A minibinder for the thiol-disulfide oxidoreductase ResA

An arginine sits on a loop of ResA, a thiol-disulfide oxidoreductase from Poriferisphaera corsica. It offers a partner a charged tip to pair with and a long hydrocarbon stem to lie against, and here that partner is a 79-residue minibinder. None of these binders has been made or assayed; all structures and binding effects are predictions.

Target sequence: MLIVLVAFAGCARQAPGFSAPMLRAGEVDREGRLVNDDEFVLSENRGKYVLVFFWMADSHLCRVQAGWVQRAWERFGGRDDFTVIGLSLDDNPSETIRFTEAAGMSFPQAYLGKWEFDQVRPAYGTRGVPAVFLVNPEGKIVGVNLRDGEILDVVTEQLKVGKK

Starting binder: MGKRWFYYPPIENAEDVTEEDIDNFFYYLEYAEKEGFENLTEEDKEYFRKKLKVLESGKFEKKAKEHKEIIKKLKEVLK

Co-folded model of the target and the binder:
């Protein structure tokens, strides 16, 4: 029933807010400290879809999902109404950078800190990583715990690419 | 630098395990089967052991029945 699907989609909850320092190659020292003051702030990204990816490069499953996130970034990252943020929880953020550089992955990333102390991931209602959410331009969650090909499919549907 | 398949906090009490926790358990289990159970770390196996105890308690019996073949394979691996 189309009406049932539309009705439930209209009750999307507000995405928990967060900010985190950007994580970029060459901006992490040997101790794992970020040597920049640039931040990602979710509330500053209203007007855009934001694909939020909680992950650790130290995790095999997270690495698999990073491949799907990278595909979404490659396809839609040039749009003014879409972005990605990988929220790294690696103990050493240099691991995140080493993996993404070796894999040729270029999606934007920020560092949340060690996953044991992270407050953002639990606010999204997930206990573990990987976890992928899609936030719409109004700040509402419209994709919950997306996995594998769902990541690309749901972003595609929400951006309505090819619908005319 | 760990080489775990996934990171998921331990849940000490079976009563605190949610439907989402069990959905994630089967998702992780299906990936482990696909990639080969021999590659699991001891930390990964301990996660599976704890969740298997919750399933054996009967709390999620319907889901356990829906996945009985892969649960059987997991039990062999954890012996």
């Amino acid at each position: 029933m189309l009406i049932v699907l539309v009705a439930f989609a209209g009750c999307a909850r507000q995405a928990p807010g967060f900010s985190a320092p950007m994580l970029r190659a060459g901006e992490v020292d040997r101790e794992g400290r970020l040597v920049n003051d640039d931040e990602f702030v979710l509330s500053e990204n209203r007007g855009k879809y934001v694909l939020v990816f909680f992950w650790m490069a130290d995790s095999h499953l997270c690495r698999v999902q990073a491949g799907w996130v990278q595909r979404a970034w490659e396809r839609f990252g040039g749009r003014d109404d879409f972005t990605v943020i990988g929220l790294s929880l690696d103990d050493n953020p240099s691991e995140t950078i080493r993996f993404t550089e070796a894999a040729g992955m270029s999606f934007p990333q920020a560092y949340l800190g060690k996953w044991e102390f992270d407050q953002v991931r639990p606010a999204y209602g997930t206990r573990g990583v990987p976890a992928v959410f899609l936030v719409n331009p109004e700040g509402k969650i419209v994709g919950v715990n997306l996995r594998d090909g769902e990541i690309l499919d749901v972003v595609t549907e929400q951006l309505k690419v090819g619908k005319k | 630098m760990g080489k775990r398949w996934f990171y998921y906090p331990p849940i000490e009490n079976a009563e605190d395990v949610t439907e989402e926790d069990i959905d994630n358990f089967f998702y992780y289990l299906e990936y482990a089967e696909k990639e080969g159970f021999e590659n699991l770390t001891e930390e990964d196996k301990e996660y599976f052991r704890k969740k298997l105890k919750v399933l054996e308690s009967g709390k999620f019996e319907k889901k356990a029945k829906e996945h009985k073949e892969i649960i059987k394979k997991l039990k062999e691996v954890l012996k």

The binder's N-terminal loop runs along target residues Asp58 to Leu61 and on past the arginine, Arg127. Its first helix meets the target's Arg127, Leu61, Val64 and Arg147. Each mutant alters the best binder so far, the incumbent, and is compared with it.

With D21E, predicted affinity is lower. Asp21, in the binder's first helix, lies against target Arg127 and forms a salt bridge with it. Glutamate keeps the charge and may simply reach too far, but its position is too uncertain to confirm this.

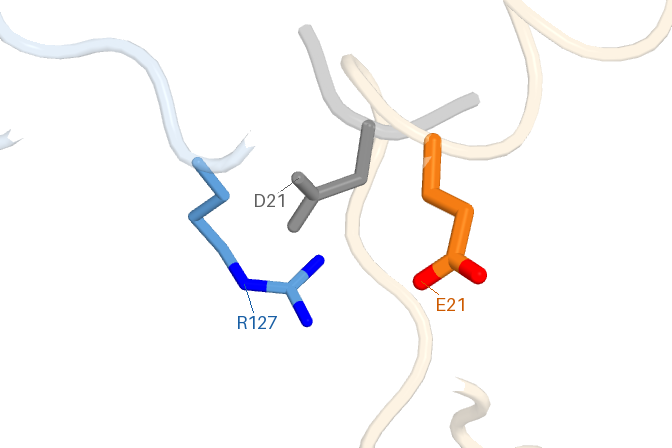
D21E beside target Arg127, with the old side chain gray, the new one orange and the target blue. Throughout, dashed lines are the polar contacts of just the one model drawn; only those that persist from model to model count as bonds in the text.

D16Y is predicted to destabilize the complex. The binder's loop residue Asp16 makes a backbone hydrogen bond with target Arg127. The tyrosine cannot be placed reliably, so the fate of that bond is unknown.

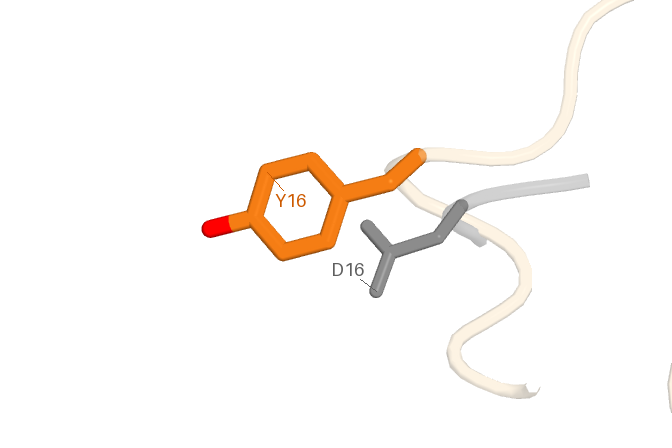
The D16Y site in close-up.

W5L makes the binder far more likely to bind, by the model. Leucine in this loop position keeps the backbone hydrogen bonds with target Ser59 and Leu61, but gives up tryptophan's packing and backbone bond with His60. Those losses do not explain the gain, though a smaller side chain may be easier to accommodate. This mutant becomes the incumbent.

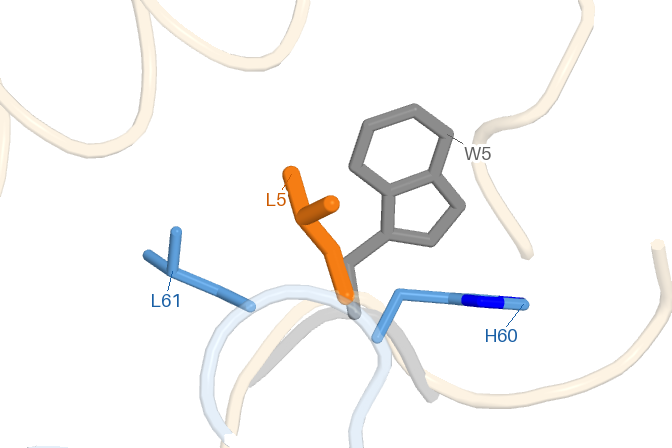
W5L with target His60 and Leu61.

I11P is predicted to be damaging. Both residues rest on target Arg127, but contacts shift along the binder's loop. Lys3 and Arg4 engage target Asp58 and Phe6 meets Leu61, while Tyr7 loses its hold on target Asp58 and Ser59, and Pro9 leaves Arg127. Proline's restricted backbone may reshape the loop unfavorably.

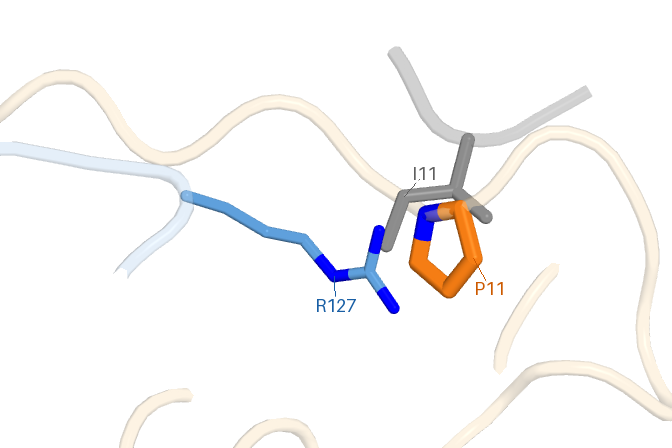
I11P next to target Arg127.

N24E lowers predicted affinity. In the incumbent's first helix, Asn24 hydrogen-bonds to target Asn145 and Arg147, whereas glutamate bonds to Thr126 instead. A short amide that both donates and accepts hydrogen bonds seems the better match for the original pair.

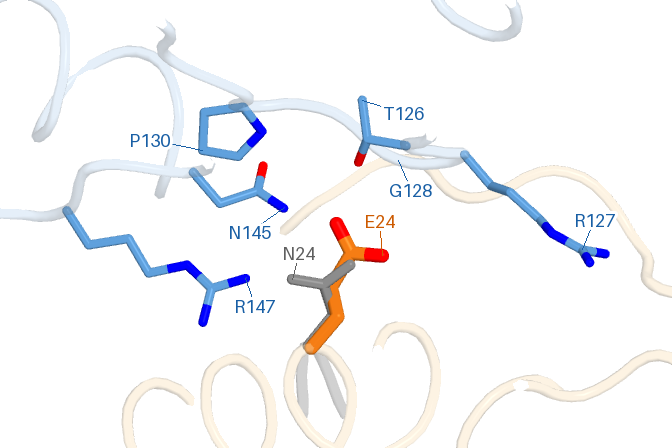
N24E among target Thr126, Asn145 and Arg147.

P9E is predicted to stabilize the complex greatly. Proline in the binder's loop lies against target Trp115 and Arg127. Glutamate leaves Trp115, stays on Arg127 and reaches target Arg121 to form a salt bridge. It also has the backbone NH that proline lacks, and a main-chain hydrogen bond with Arg127 appears. Both new bonds plausibly contribute, and the incumbent now carries W5L/P9E.

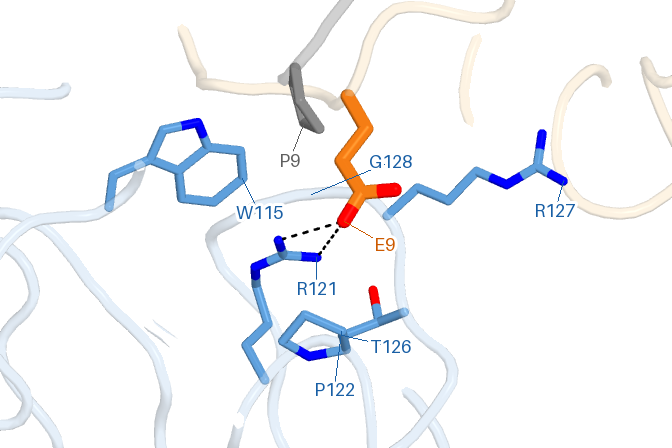
P9E with target Trp115, Arg121 and Arg127.

The Y28G mutant is far less likely to bind, by the model. Tyr28 in the binder's helix covers target Leu61, which glycine hardly reaches, and binder Glu9 also loses its packing on Arg121. Removing the ring probably uncovers a nonpolar surface, and glycine may loosen the helix too.

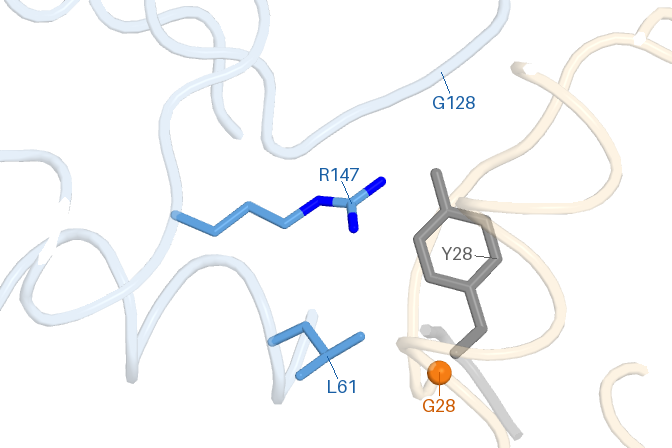
Y28G near target Leu61, Gly128 and Arg147.

K3Y leaves predicted affinity about the same. The binder's loop residue Lys3 touches target Asp58, His60 and Arg63, bringing its positive charge close to the arginine's. Tyrosine keeps these contacts without the charge, yet brings no clear benefit, so lysine stays.

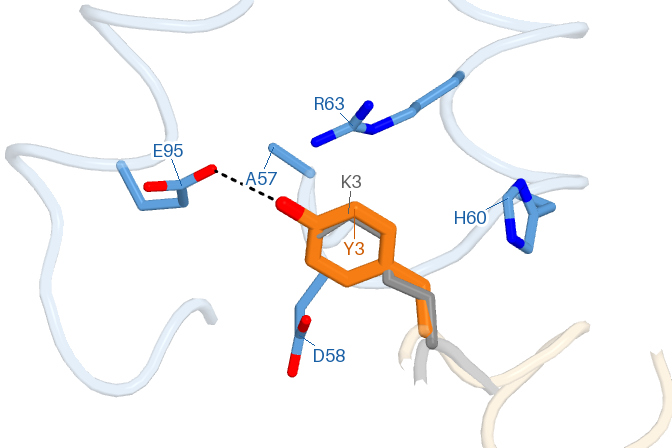
K3Y facing target Asp58, His60 and Arg63.

For R4S, the predicted effect is damaging. Arginine and serine at this loop position make the same main-chain hydrogen bond with target His60, so the contacts leave the loss unexplained.

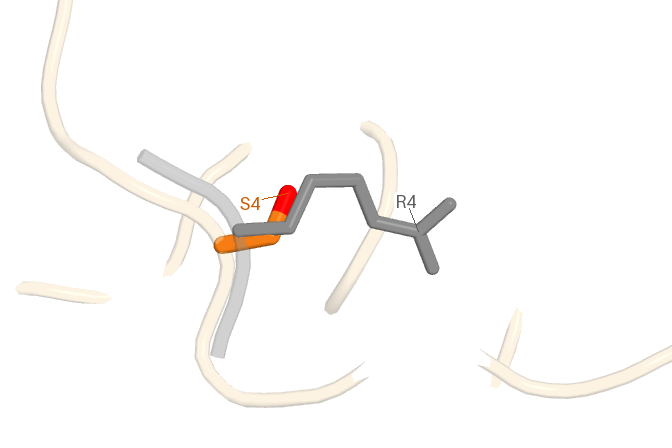
A close view of R4S.

F6Y is predicted to destabilize the complex severely. Either ring only grazes target Ser59, Val129 and Pro130, but the neighbors in the binder's loop suffer: Tyr7 stops packing against target Val129, and Tyr8 against Gly128. The added hydroxyl may be hard to accommodate in this partly nonpolar spot.

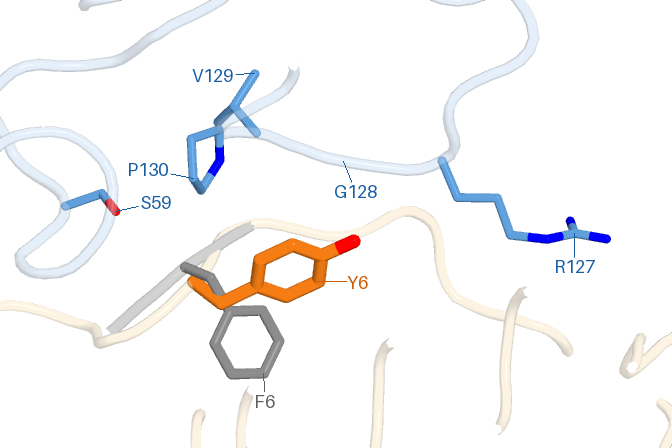
F6Y with target Ser59, Val129 and Pro130.

Predicted affinity is lower with Y8H. Like tyrosine, histidine in the loop lies on target Arg127 and Gly128, but binder Tyr7 loses its packing on Val129, and Tyr27 its hydrogen bond to target Asp148. The smaller ring may seat the binder a little differently.

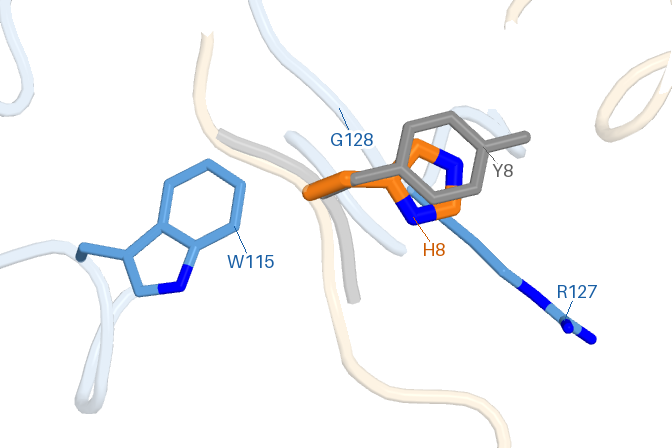
Y8H beside target Trp115, Arg127 and Gly128.

K3D is predicted to be tolerated, without displacing the incumbent. Aspartate gives up lysine's contacts with target Asp58, His60 and Arg63 and puts a negative charge near Asp58. That even a charge reversal matters so little suggests that this side chain contributes little.

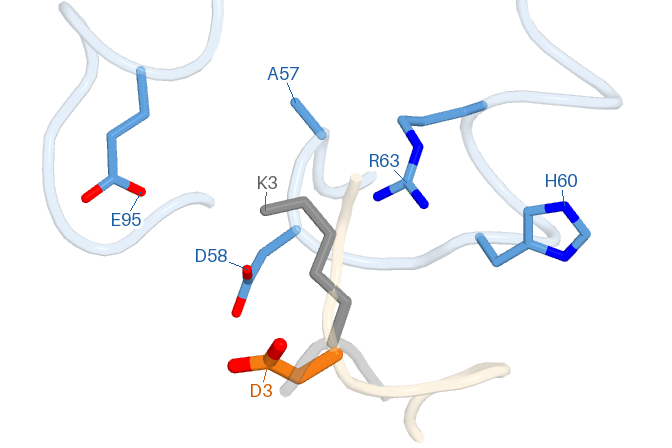
K3D near target Asp58, His60 and Arg63.

Y27M gives a much lower predicted affinity. From the binder's helix, Tyr27 fits against target Leu61, Arg147 and Asp148 and hydrogen-bonds to Gln65 and Asp148. Methionine touches Asn145 and Arg147, with a backbone bond to the latter, but lacks tyrosine's hydrogen bonds. Binder Glu9 and Asp21 also lose packing on their arginine partners. The site appears to need a broad ring with a polar tip.

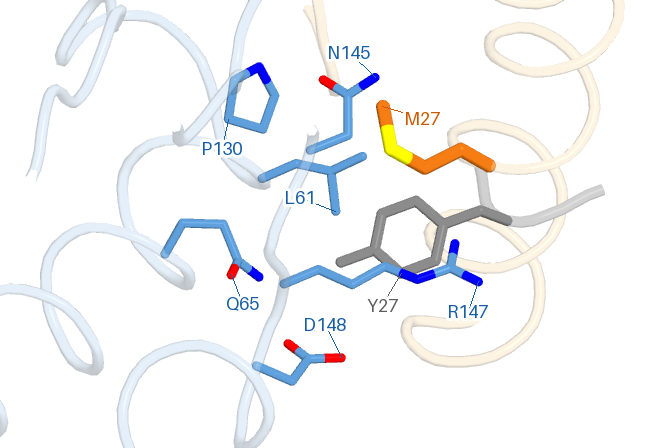
Y27M among target Leu61, Gln65, Arg147 and Asp148.

Y28H makes binding less likely, by the model. Histidine only skims target Leu61, and new contacts elsewhere, including binder Met1 and Leu5 on target His60, do not compensate. The penalty is smaller than with glycine, consistent with a small ring partly replacing a large one.

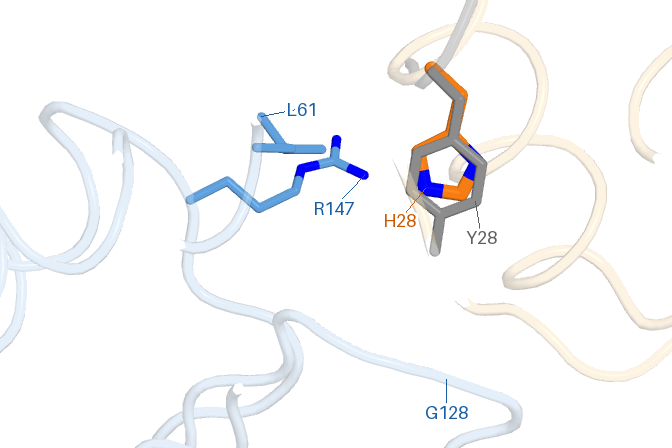
Y28H with target Leu61, Gly128 and Arg147.

L5H is predicted to be highly damaging. The loop's backbone bonds to target Ser59 and Leu61 persist, so the contacts offer no explanation. Since leucine far outperforms both histidine and tryptophan, the position may prefer an aliphatic side chain to an aromatic one.

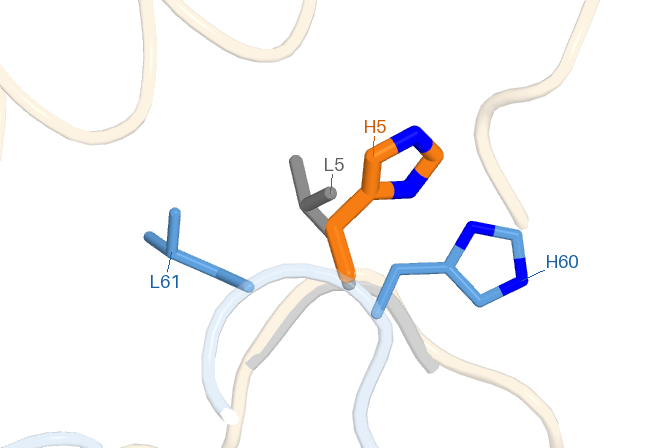
L5H next to target His60 and Leu61.

With Y8F, predicted affinity falls sharply. Phenylalanine stays on target Arg127 but leaves Gly128, and binder Lys3, Glu9 and Tyr27 lose packing on target Asp58, Arg121 and Leu61, respectively. Tyrosine's hydroxyl shows no hydrogen bond to the target in the incumbent, but histidine's milder penalty suggests that a polar group helps position this ring.

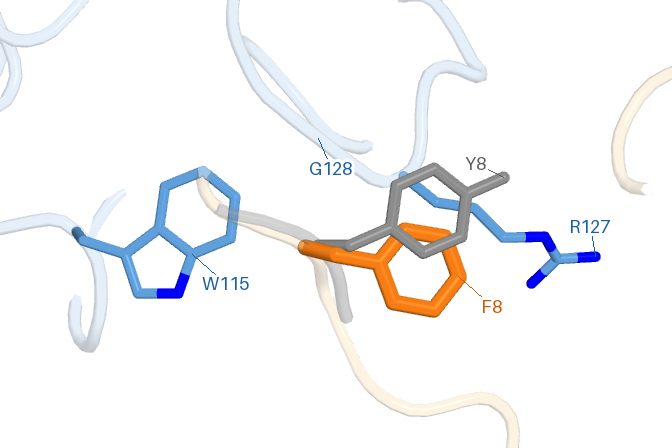
Y8F with target Trp115, Arg127 and Gly128.

E9L is predicted to destabilize the complex. Leucine keeps the main-chain bond with target Arg127 and touches Trp115, as proline does, but loses the Arg121 salt bridge and the packing on both arginines. Glutamate's advantage therefore seems to come at least partly from its charged side chain.

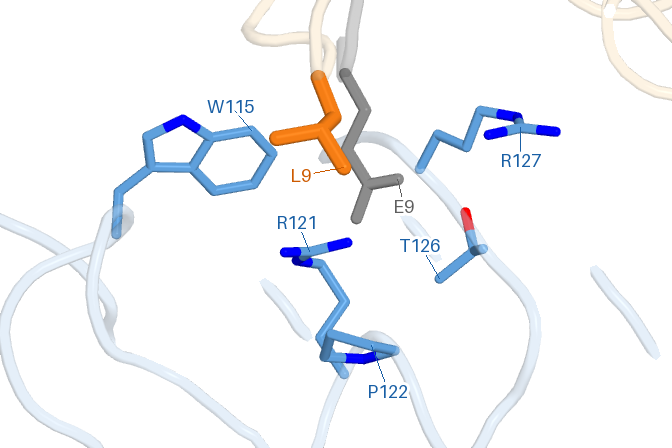
E9L among target Trp115, Arg121 and Arg127.

F6L is about as likely to bind as the incumbent, by the model, and is not carried forward. Leucine, like phenylalanine, only brushes target Ser59 and Val129. Binder Tyr7 loses its packing on Val129 here too, so that loss alone is unlikely to explain the F6Y result.

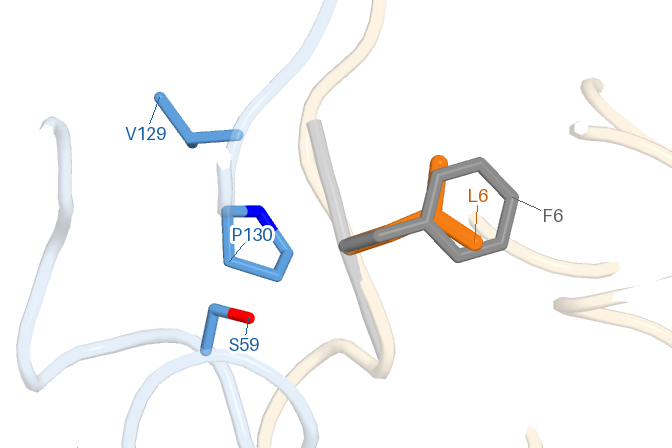
F6L near target Ser59, Val129 and Pro130.

The best design overall is W5L/P9E, with a confidently modelled interface and a far higher predicted affinity than the starting binder.

Its sequence: MGKRLFYYEPIENAEDVTEEDIDNFFYYLEYAEKEGFENLTEEDKEYFRKKLKVLESGKFEKKAKEHKEIIKKLKEVLK

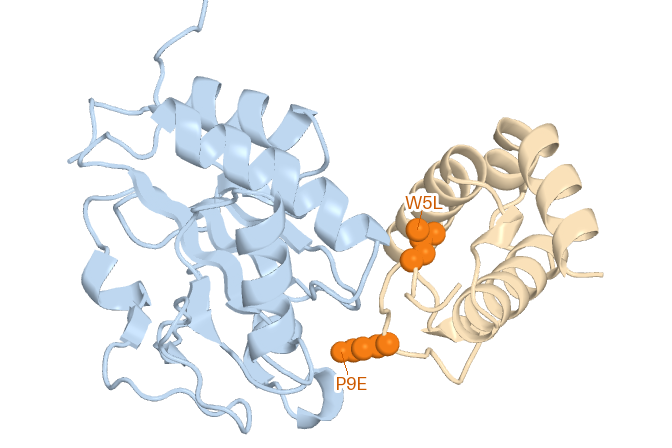
The whole final complex, with the target pale blue, the binder pale orange and the W5L/P9E side chains as orange spheres.

The predictions favor a binder whose loop hydrogen-bonds to the target's backbone at His60, Leu61, Arg127 and Val129, and whose acidic side chains meet the target's arginines: Glu9 for Arg121 and the shorter Asp21 for Arg127. Along that loop they favor leucine at position 5, a nonpolar residue at 6 and tyrosine at 8, with Arg4, Ile11 and Asp16 retained. Binder Tyr7 lies against target Met56, Ser59, Trp115 and Val129, though no mutant tests it directly. Position 3 accepts either charge or a ring.

In the binder's helix, the predictions favor the amide of Asn24 for target Asn145 and Arg147, the ring and hydroxyl of Tyr27 for target Leu61, Gln65 and Asp148, and a large ring at 28 over Leu61. They disfavor proline at 9 or 11, tryptophan or histidine at 5, an added hydroxyl at 6, glutamate at 21 or 24, and smaller substitutes for the tyrosines at 8, 27 and 28.